Designing an antibody Fv against a DUF6504 domain-containing protein

How does an antibody cover a surface that is both charged and oily? This site, on a DUF6504 domain-containing protein from an Anaerolineae bacterium, mixes arginine, lysine and glutamate with tryptophan and aliphatic side chains, on strands flanked by loops. A binder has to fit the nonpolar parts while replacing the water it strips from the polar ones.

Target sequence: MTDIEYFNDPIALMVTINAMGEVSPRQFDWRDQQYTIVSVGRQWQTEDGRHVLVEIPNGDRFELHLDRADLRWRIIKAWRTLAAV

Starting design: VH: EVQLVESGGALVQPGRSLRLSCAASGFTFSTYDMHWVRQAPGKGLEWVSGIYPSGITTGYADSVKGRFTISRDNAKNSLYLQVNSLRAEDTALYYCVKDDLLLDDSGYPYETLDYWGQGTLVTVSS VL: DIVMTQFPLSLPVTPGEPASISCRSSQSLVYKGSYSALDWYLQKPGQSPQLLIYLYSNRASGVPDRFSGSGSGTDFTLKISRVEAEDVGVYYCMQSGSGYTFGQGTRLEIK

Predicted starting complex, target first:
Amino acid sequence: MTDIEYFNDPIALMVTINAMGEVSPRQFDWRDQQYTIVSVGRQWQTEDGRHVLVEIPNGDRFELHLDRADLRWRIIKAWRTLAAV
Amino acid sequence: EVQLVESGGALVQPGRSLRLSCAASGFTFSTYDMHWVRQAPGKGLEWVSGIYPSGITTGYADSVKGRFTISRDNAKNSLYLQVNSLRAEDTALYYCVKDDLLLDDSGYPYETLDYWGQGTLVTVSS
Amino acid sequence: DIVMTQFPLSLPVTPGEPASISCRSSQSLVYKGSYSALDWYLQKPGQSPQLLIYLYSNRASGVPDRFSGSGSGTDFTLKISRVEAEDVGVYYCMQSGSGYTFGQGTRLEIK
Repeated sequence: MTDIEYFNDPIALMVTINAMGEVSPRQFDWRDQQYTIVSVGRQWQTEDGRHVLVEIPNGDRFELHLDRADLRWRIIKAWRTLAAV
Repeated sequence: EVQLVESGGALVQPGRSLRLSCAASGFTFSTYDMHWVRQAPGKGLEWVSGIYPSGITTGYADSVKGRFTISRDNAKNSLYLQVNSLRAEDTALYYCVKDDLLLDDSGYPYETLDYWGQGTLVTVSS
Repeated sequence: DIVMTQFPLSLPVTPGEPASISCRSSQSLVYKGSYSALDWYLQKPGQSPQLLIYLYSNRASGVPDRFSGSGSGTDFTLKISRVEAEDVGVYYCMQSGSGYTFGQGTRLEIK
């Protein structure tokens, strides 16, 4: 990981939910920009809610968090592990 | 019970090409970053290439850029490394490596190279 | 590129005695004030590398507490409080802050 930036920013998140109730993030709006998600990575639970890793086309990665307390999605981390191609 | 099984290593002449493969099982392959790391005989470890779950974003060590191409097929749980224009210095055991998400004492998530296959040997000799 | 340098390259030890391995990076590994993206691996004879320590000081699952990691900035240390025969092998540090770069390895051997 080269640099991790930390946030607590609410986002508008577009998801698809299948018949089994599984949530797949597809797109989010953050700081007046729209981001398309090209893959959904690992997900895990903490006491505070659900965490999901996502990838966008330029190779940036985000950790999204669904807060159990208010049921809102937020970006909490952004980083890049691999060099851009 | 994670398993990573590499294949495709061979003895080849300089300038030739090989395709290395890694068959993965025991985890949800499509959600993990995957990597190749190599070890020349009697030498240390060198990261070679990595690829994100989508297969879109890739990274390469400077020593292999333009010659090697990493790819993945999530439907087949397989990782690949196309190794072209091989040189003597590419002689090594090539490991398929899975990253993992680990937590520190405070619950901070960290990604690192956690699980390594047995390797496949590429020998480049005149 | 970040260069990782290990000391010593060869470390003969008597079983039951402590061991210390140093790793130095050419650039600071600290970002956002507190994290160092520095991991330690052990490659036992005839085996693939295994993760021992991540984030410079956290033991991976199943790693005995006689292993500890410390350091900050550019200087990091792996310590074994009492070496056992099963600890023989080559120890590598790795940085993941900017790409992935390994140290050249430290071979730990029983005297």

All structures and binding outcomes here come from computed models of the complex, and none is measured. Binder residues are marked HC (heavy chain) or LC (light chain) and numbered sequentially along each chain; unmarked residues belong to the target. Each round makes a change to the best design so far, called the reference, and is compared with it.

Round 1. Does HC Ile56→Tyr, in CDR-H2, strengthen, weaken or preserve binding? Result: Weakens it, by prediction. The isoleucine rests against Val38, whereas the tyrosine gives up that contact and only grazes Glu55 and Pro57. A compact, branched side chain probably fits the valine better than a long polar ring does. The starting design remains the reference.

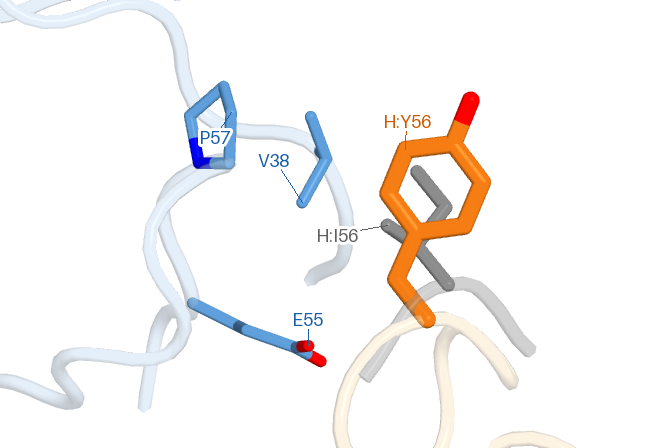
HC Ile56→Tyr with Val38, Glu55 and Pro57, showing the old side chain in gray, the new one in orange and target residues in blue. Here and below, any dashes link polar atoms that lie close in one sampled model; the text counts only contacts that most of the models share.

Round 2. What is the binding outcome of LC Gly97→Tyr, in CDR-L3? Result: Impaired binding is predicted. The glycine makes backbone-to-backbone hydrogen bonds with Met1 and Thr2 at the target's N-terminus, while the tyrosine merely brushes those residues. Glycine's flexibility and lack of a side chain may be what lets the backbones meet, and it stays.

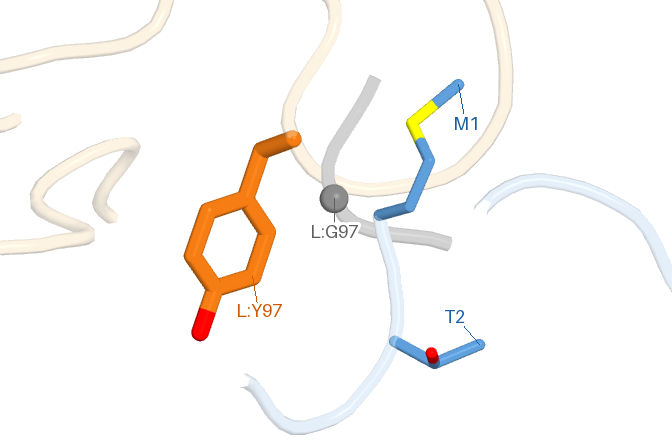
LC Gly97→Tyr with the target's Met1 and Thr2.

Round 3. Can the HC Tyr52→Arg variant, altered in CDR-H2, out-bind the reference? Result: No, it is predicted to fall far short. The tyrosine lies against Glu55, Gly59, Arg61, Thr81 and Leu82, and hydrogen-bonds to the backbone of Gly59, Thr81 and Leu82. With arginine, the model finds no reliable binding arrangement. Losing the ring's fit is a likely cause, and repulsion from Arg61 may add to it.

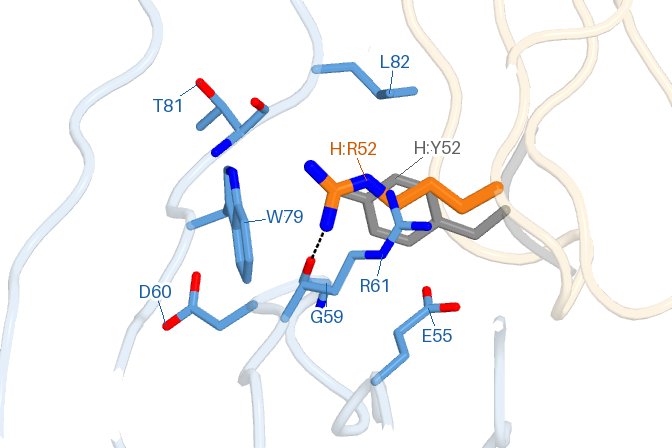
HC Tyr52→Arg among target residues including Glu55, Gly59, Arg61, Thr81 and Leu82.

Round 4. Is binding strengthened, weakened or preserved by HC Asp100→Ser, in CDR-H3? Result: Weakened, by the computed estimate. The aspartate has only a glancing contact with Arg42, yet the serine variant cannot be placed on the target with confidence. That contact hardly explains the loss. The carboxylate might shape the loop or offset the site's positive charges from a distance, and it is kept.

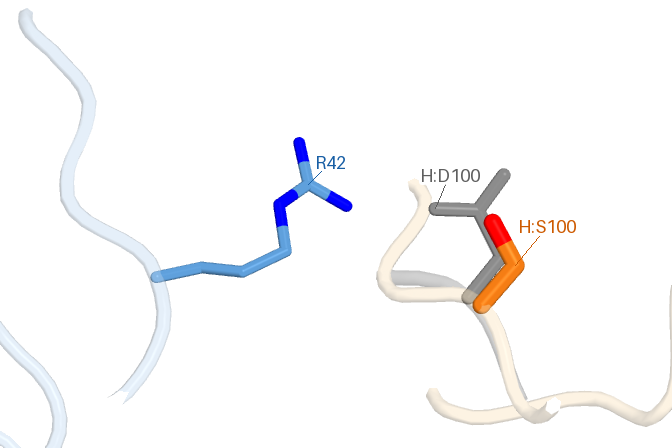
HC Asp100→Ser with the target's Arg42.

Round 5. How does binding fare with HC Tyr52→Thr? Result: Severely impaired, in the model. The tyrosine's packing and backbone hydrogen bonds give way to a complex with no dependable geometry. Threonine still offers a hydroxyl, but it is probably too short to fill the space between Glu55, Arg61 and the Thr81–Leu82 loop. The reference is unchanged.

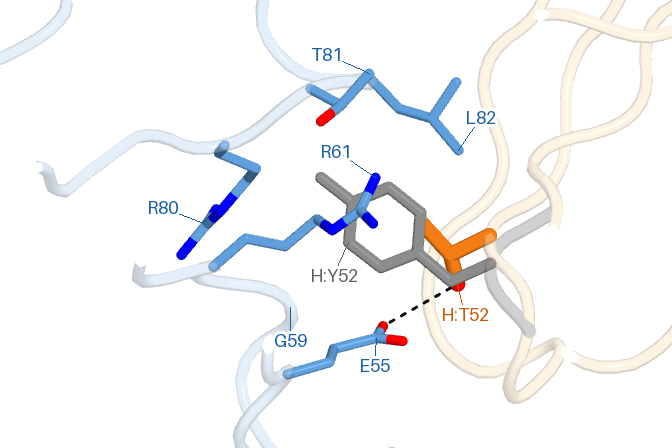
HC Tyr52→Thr with Glu55, Gly59, Arg61, Arg80, Thr81 and Leu82.

Round 6. Can HC Tyr108→Asp, in CDR-H3, beat the reference? Result: Yes, it is predicted to bind better. The tyrosine hydrogen-bonds to Tyr6 and leans on Tyr6 and Lys77. Aspartate keeps the Tyr6 interactions, adds packing against Ile4 and forms a salt bridge with Lys77, a charge pairing that plausibly drives the gain.

The surroundings adjust too. The HC Gly107 backbone bonds to Lys77, and HC Pro109 moves from Trp44 to Ile4 and Trp79. HC Leu101 also leaves Trp44, and LC Gly97 loses its bond to Thr2. This variant becomes the reference.

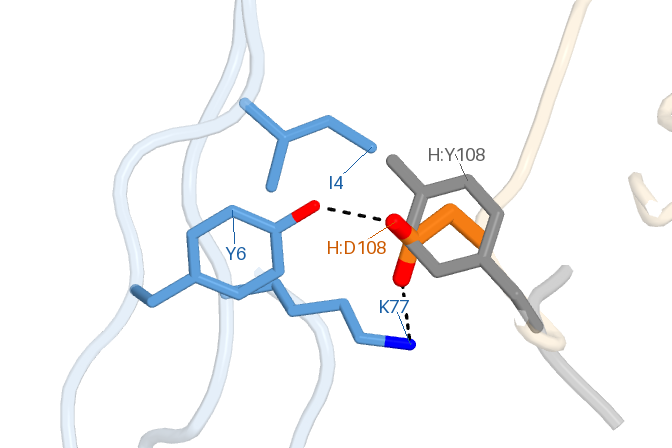
HC Tyr108→Asp with the target's Ile4, Tyr6 and Lys77.

Round 7. Does the neighbouring change HC Pro109→Ala strengthen, weaken or preserve binding? Result: Strengthens it, by this estimate. Proline sits against Ile4 and Trp79, whereas alanine settles on Trp44 and makes a backbone hydrogen bond to Lys77. Removing the proline ring frees the backbone, which may let the loop seat better. HC Leu101 returns to Trp44, and HC Asp99 gains a salt bridge with Arg42.

The gain comes despite some costs. HC Asp108 leaves Ile4 and approaches the like-charged Glu63, HC Gly107 loses its Lys77 bond, and LC Tyr31 loses contact with Asp3. The reference now carries HC Asp108 and HC Ala109.

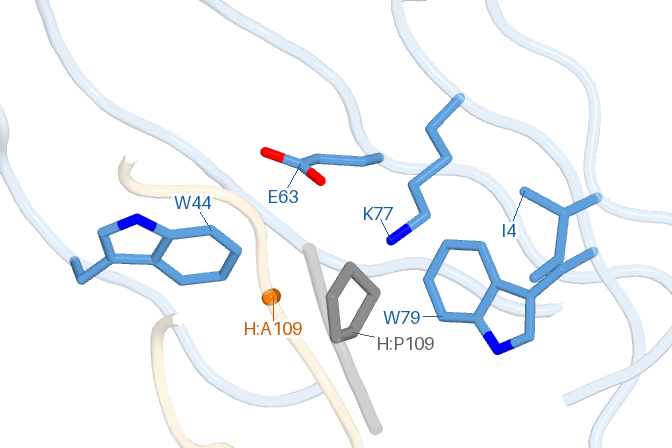
HC Pro109→Ala with Ile4, Trp44, Glu63, Lys77 and Trp79.

Round 8. What becomes of binding with HC Thr57→Phe, in CDR-H2? Result: It is predicted to be badly impaired. Threonine packs against Gly59, and phenylalanine keeps that contact while also reaching Leu82. The contacts therefore do not account for the drop, though the ring may be too bulky for this spot. The threonine stays.

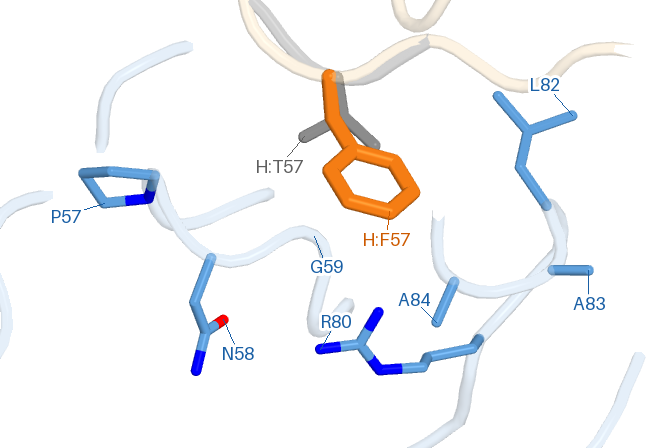
HC Thr57→Phe among target residues including Pro57, Asn58, Gly59 and Leu82.

Round 9. Can the HC Ile51→Arg variant, also in CDR-H2, out-bind the reference? Result: No, its modelled binding falls far short. Isoleucine scarcely meets Leu82, and arginine finds no lasting partner on the target. Nearby, HC Ile56 gains contact with Pro57 and HC Thr57 bonds to the Gly59 backbone, but HC Tyr52 loses its packing on Gly59 and its bonds to the Gly59 and Thr81 backbone. The isoleucine, which is retained, probably supports the loop that positions that tyrosine.

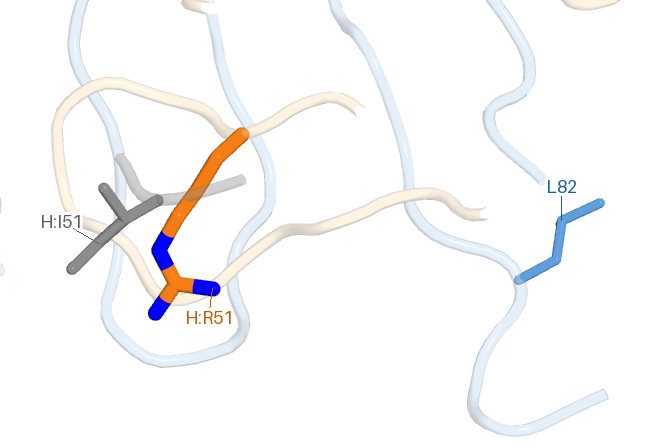
HC Ile51→Arg with the target's Leu82.

Round 10. Would HC Glu111→Asp, in CDR-H3, strengthen, weaken or preserve binding? Result: Weaken it, according to the model. Either acid forms salt bridges with Arg42 and Arg61, but in the reference glutamate also packs against Met1 and Trp79 and hydrogen-bonds to Trp79 and Thr81. Aspartate, a methylene shorter, apparently cannot reach them. HC Tyr52 also lets go of Gly59, and HC Ser54 of Val38. The glutamate stays.

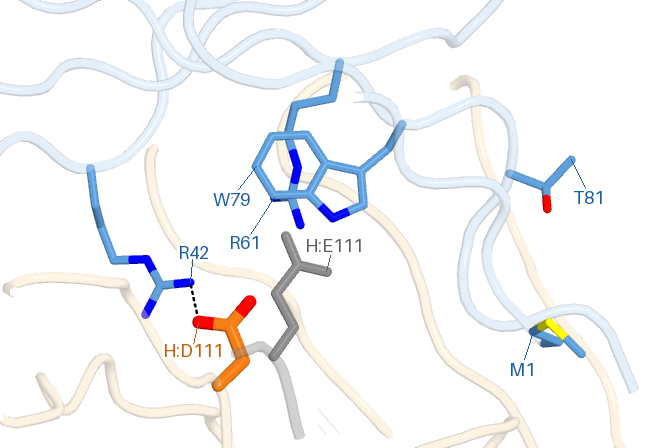
HC Glu111→Asp with Met1, Arg42, Arg61, Trp79 and Thr81.

Round 11. What is the binding outcome of HC Tyr32→Ile, in CDR-H1? Result: A large predicted loss. Both side chains touch Arg42, though only an aromatic ring can offer arginine a cation–π interaction. The harm may also be indirect: HC Thr57 gains a hydrogen bond to Glu55, but HC Tyr52 loses its Gly59 packing and its bonds to the Gly59 and Leu82 backbone. The change is dropped.

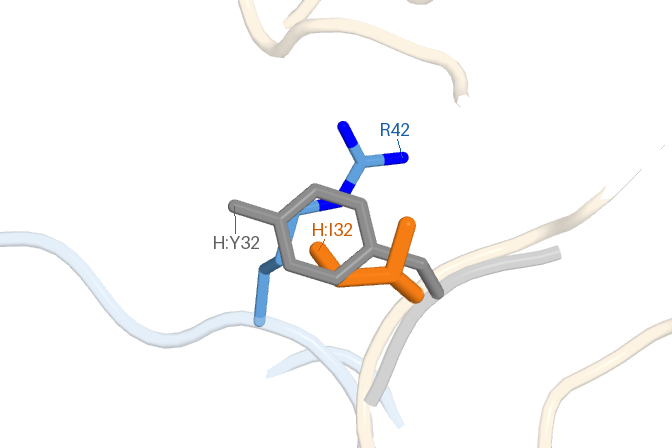
HC Tyr32→Ile with the target's Arg42.

Round 12. Can HC Leu101→Gln, in CDR-H3, outdo the reference? Result: No, it is expected to bind less well. Leucine nestles against Arg42, Trp44 and Leu53. Glutamine keeps Arg42 and Leu53 and adds a backbone hydrogen bond to Arg42, but loses Trp44. HC Asp99 and HC Glu111 lose their salt bridges to Arg42, and HC Asp108 its packing on Tyr6. A nonpolar side chain seems to seat this loop better, and leucine remains.

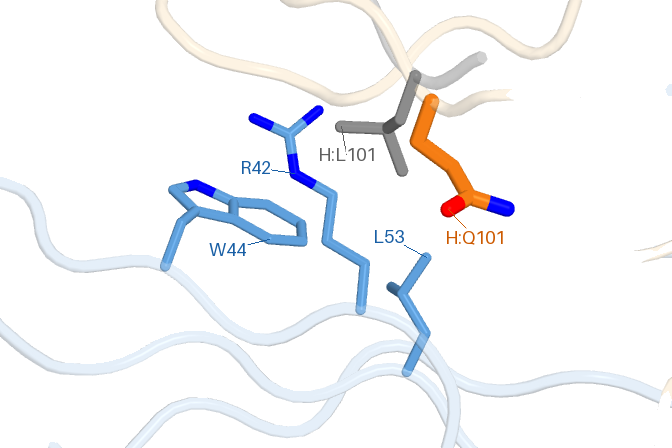
HC Leu101→Gln with Arg42, Trp44 and Leu53.

Round 13. On the present reference, does HC Tyr52→Thr strengthen, weaken or preserve binding? Result: Weakens it, by prediction, though less drastically than in round 5. Threonine hydrogen-bonds to Glu55 and touches Glu55 and Arg61, but lacks the tyrosine's contacts with Gly59, Thr81 and Leu82. HC Tyr32 gains a hydrogen bond to Arg42, while the links from HC Ser54 to Val38, HC Thr57 to Gly59 and HC Asp99 to Arg42 disappear. The altered CDR-H3 may cushion the loss, but tyrosine is kept.

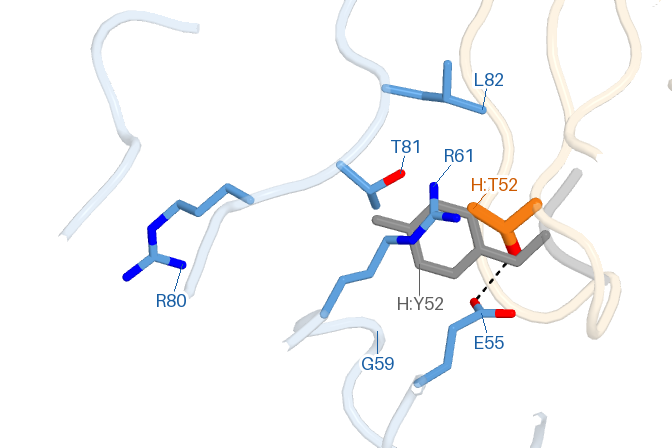
HC Tyr52→Thr with the target's Glu55, Gly59, Arg61, Arg80, Thr81 and Leu82.

Round 14. How does binding respond to HC Tyr52→Asp? Result: It is computed to be greatly impaired. In place of the tyrosine's broad contact, the model yields no trustworthy arrangement of the complex. Aspartate could in principle pair with Arg61, but it is short and would sit near the acidic Glu55. With both charges faring badly here, the missing ring is the likelier common cause.

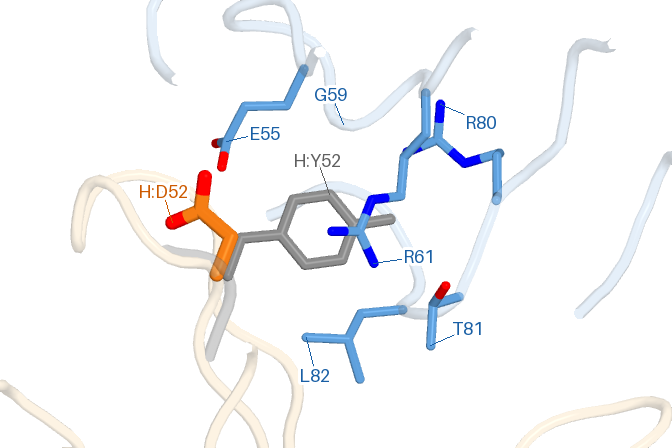
HC Tyr52→Asp laid onto the earlier design's pose, with Glu55, Gly59, Arg61, Arg80, Thr81 and Leu82.

Round 15. Can the HC Tyr52→Gln variant out-bind the reference? Result: No, the prediction puts it far behind. Glutamine touches Glu55 and Leu82 and hydrogen-bonds to Glu55 and the Gly59 backbone, but misses Arg61 and Thr81 and makes no bond to Leu82. HC Ser54 also loses Val38, and HC Glu111 its bond to Trp79. A flexible amide seems a poor substitute for a rigid ring bearing a hydroxyl, so the reference stands.

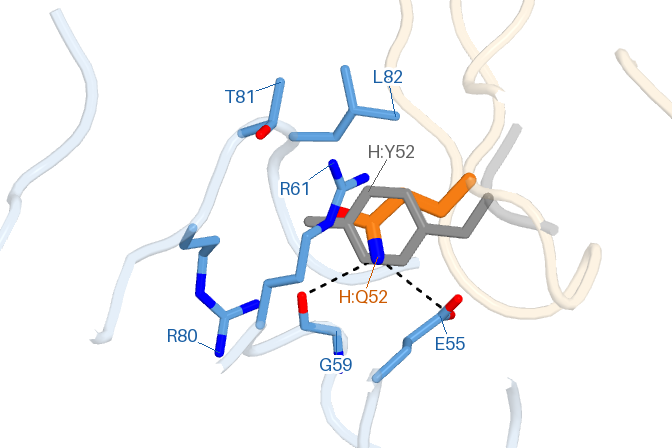
HC Tyr52→Gln with Glu55, Gly59, Arg61, Arg80, Thr81 and Leu82.

Round 16. Is binding strengthened, weakened or preserved by HC Asp33→Trp, in CDR-H1? Result: Sharply weakened, by this estimate. Aspartate forms a salt bridge with Arg61, whereas the tryptophan variant has no well-defined position on the target. The change removes a charge and adds considerable bulk, and either could be responsible. The aspartate stays.

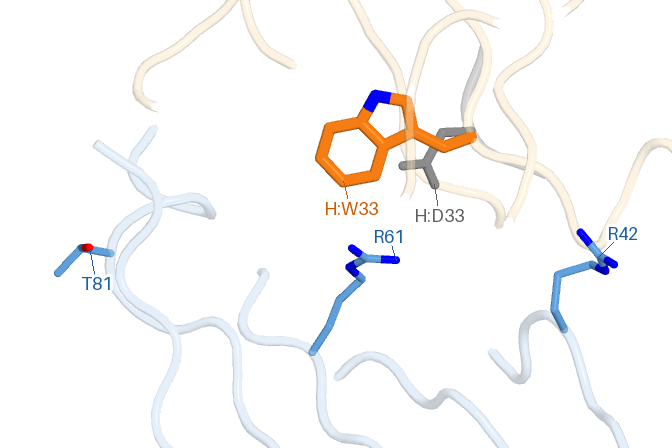
HC Asp33→Trp with Arg42, Arg61 and Thr81.

Round 17. What is the binding outcome of HC Thr58→Ala, in CDR-H2? Result: Essentially unchanged binding is predicted. Threonine skims Leu82, Ala83 and Val85, and alanine similarly skims Leu82, Ala84 and Val85. The hydroxyl appears to contribute little at this edge of the interface. Without a gain, the reference keeps threonine.

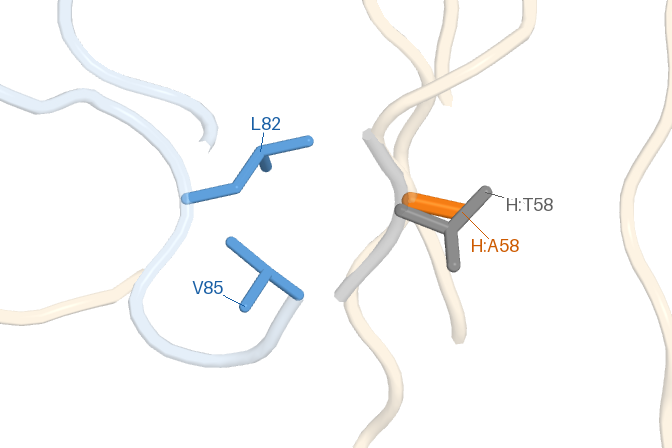
HC Thr58→Ala with the target's Leu82 and Val85.

Round 18. Can LC Tyr31→Phe, in CDR-L1, out-bind the reference? Result: No, the prediction is roughly a tie. Tyrosine lies against Met1 and Ile4 and hydrogen-bonds to Lys77, while phenylalanine has only a faint contact with Met1. Those interactions seem to count for little, perhaps because CDR-H3 already engages Lys77. The reference is retained.

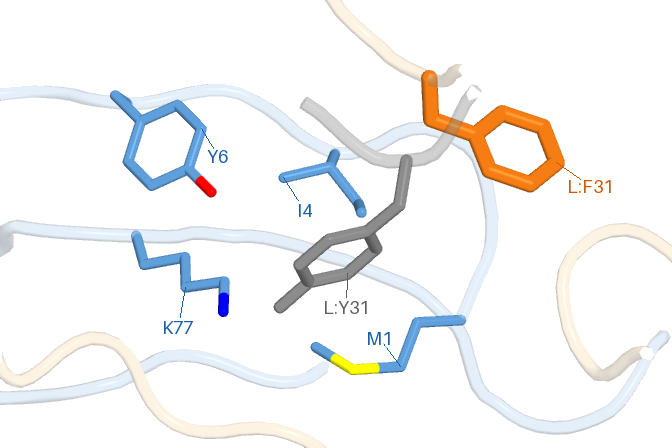
LC Tyr31→Phe with Met1, Ile4, Tyr6 and Lys77.

Which design is best overall? It is the one from round 7, carrying HC Tyr108→Asp and HC Pro109→Ala. It is predicted to bind far better than the starting design, with moderate confidence in the modelled interface.

Final design: VH: EVQLVESGGALVQPGRSLRLSCAASGFTFSTYDMHWVRQAPGKGLEWVSGIYPSGITTGYADSVKGRFTISRDNAKNSLYLQVNSLRAEDTALYYCVKDDLLLDDSGDAYETLDYWGQGTLVTVSS VL: DIVMTQFPLSLPVTPGEPASISCRSSQSLVYKGSYSALDWYLQKPGQSPQLLIYLYSNRASGVPDRFSGSGSGTDFTLKISRVEAEDVGVYYCMQSGSGYTFGQGTRLEIK

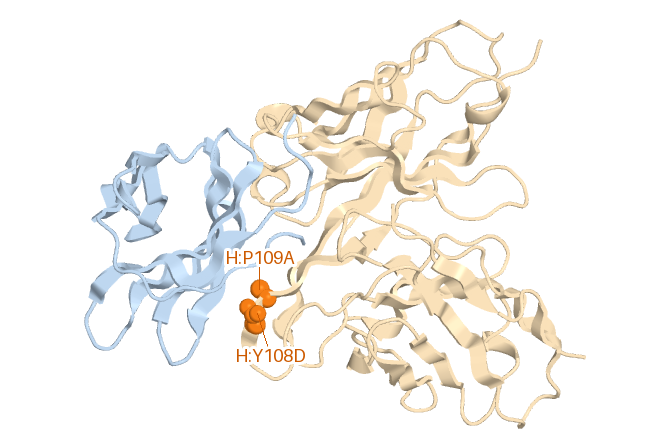
The whole final complex, with the target in pale blue, the binder in pale orange and the side chains that differ from the start as orange spheres.

What does this target want from a binder? The predictions favor acids facing its basic residues: HC Asp33 at Arg61, HC Asp99 at Arg42, HC Asp108 at Lys77, and HC Glu111, long enough to engage Trp79 and Thr81 as well as Arg42 and Arg61. They favor tyrosine at HC 52, where every replacement tried does worse, and at HC 32 beside Arg42. Nonpolar patches suit aliphatic side chains, with HC Ile56 on Val38, HC Leu101 on Trp44 and Leu53, and alanine in preference to proline at HC 109.

The predictions also argue for keeping HC Ile51 and HC Asp100, although they make little direct contact. They disfavor bulky rings at HC 33, 56 and 57 and LC 97, a polar amide at HC 101, and changes that unsettle HC Tyr52. Alanine at HC 58 and phenylalanine at LC 31 appear tolerated, but bring no predicted gain.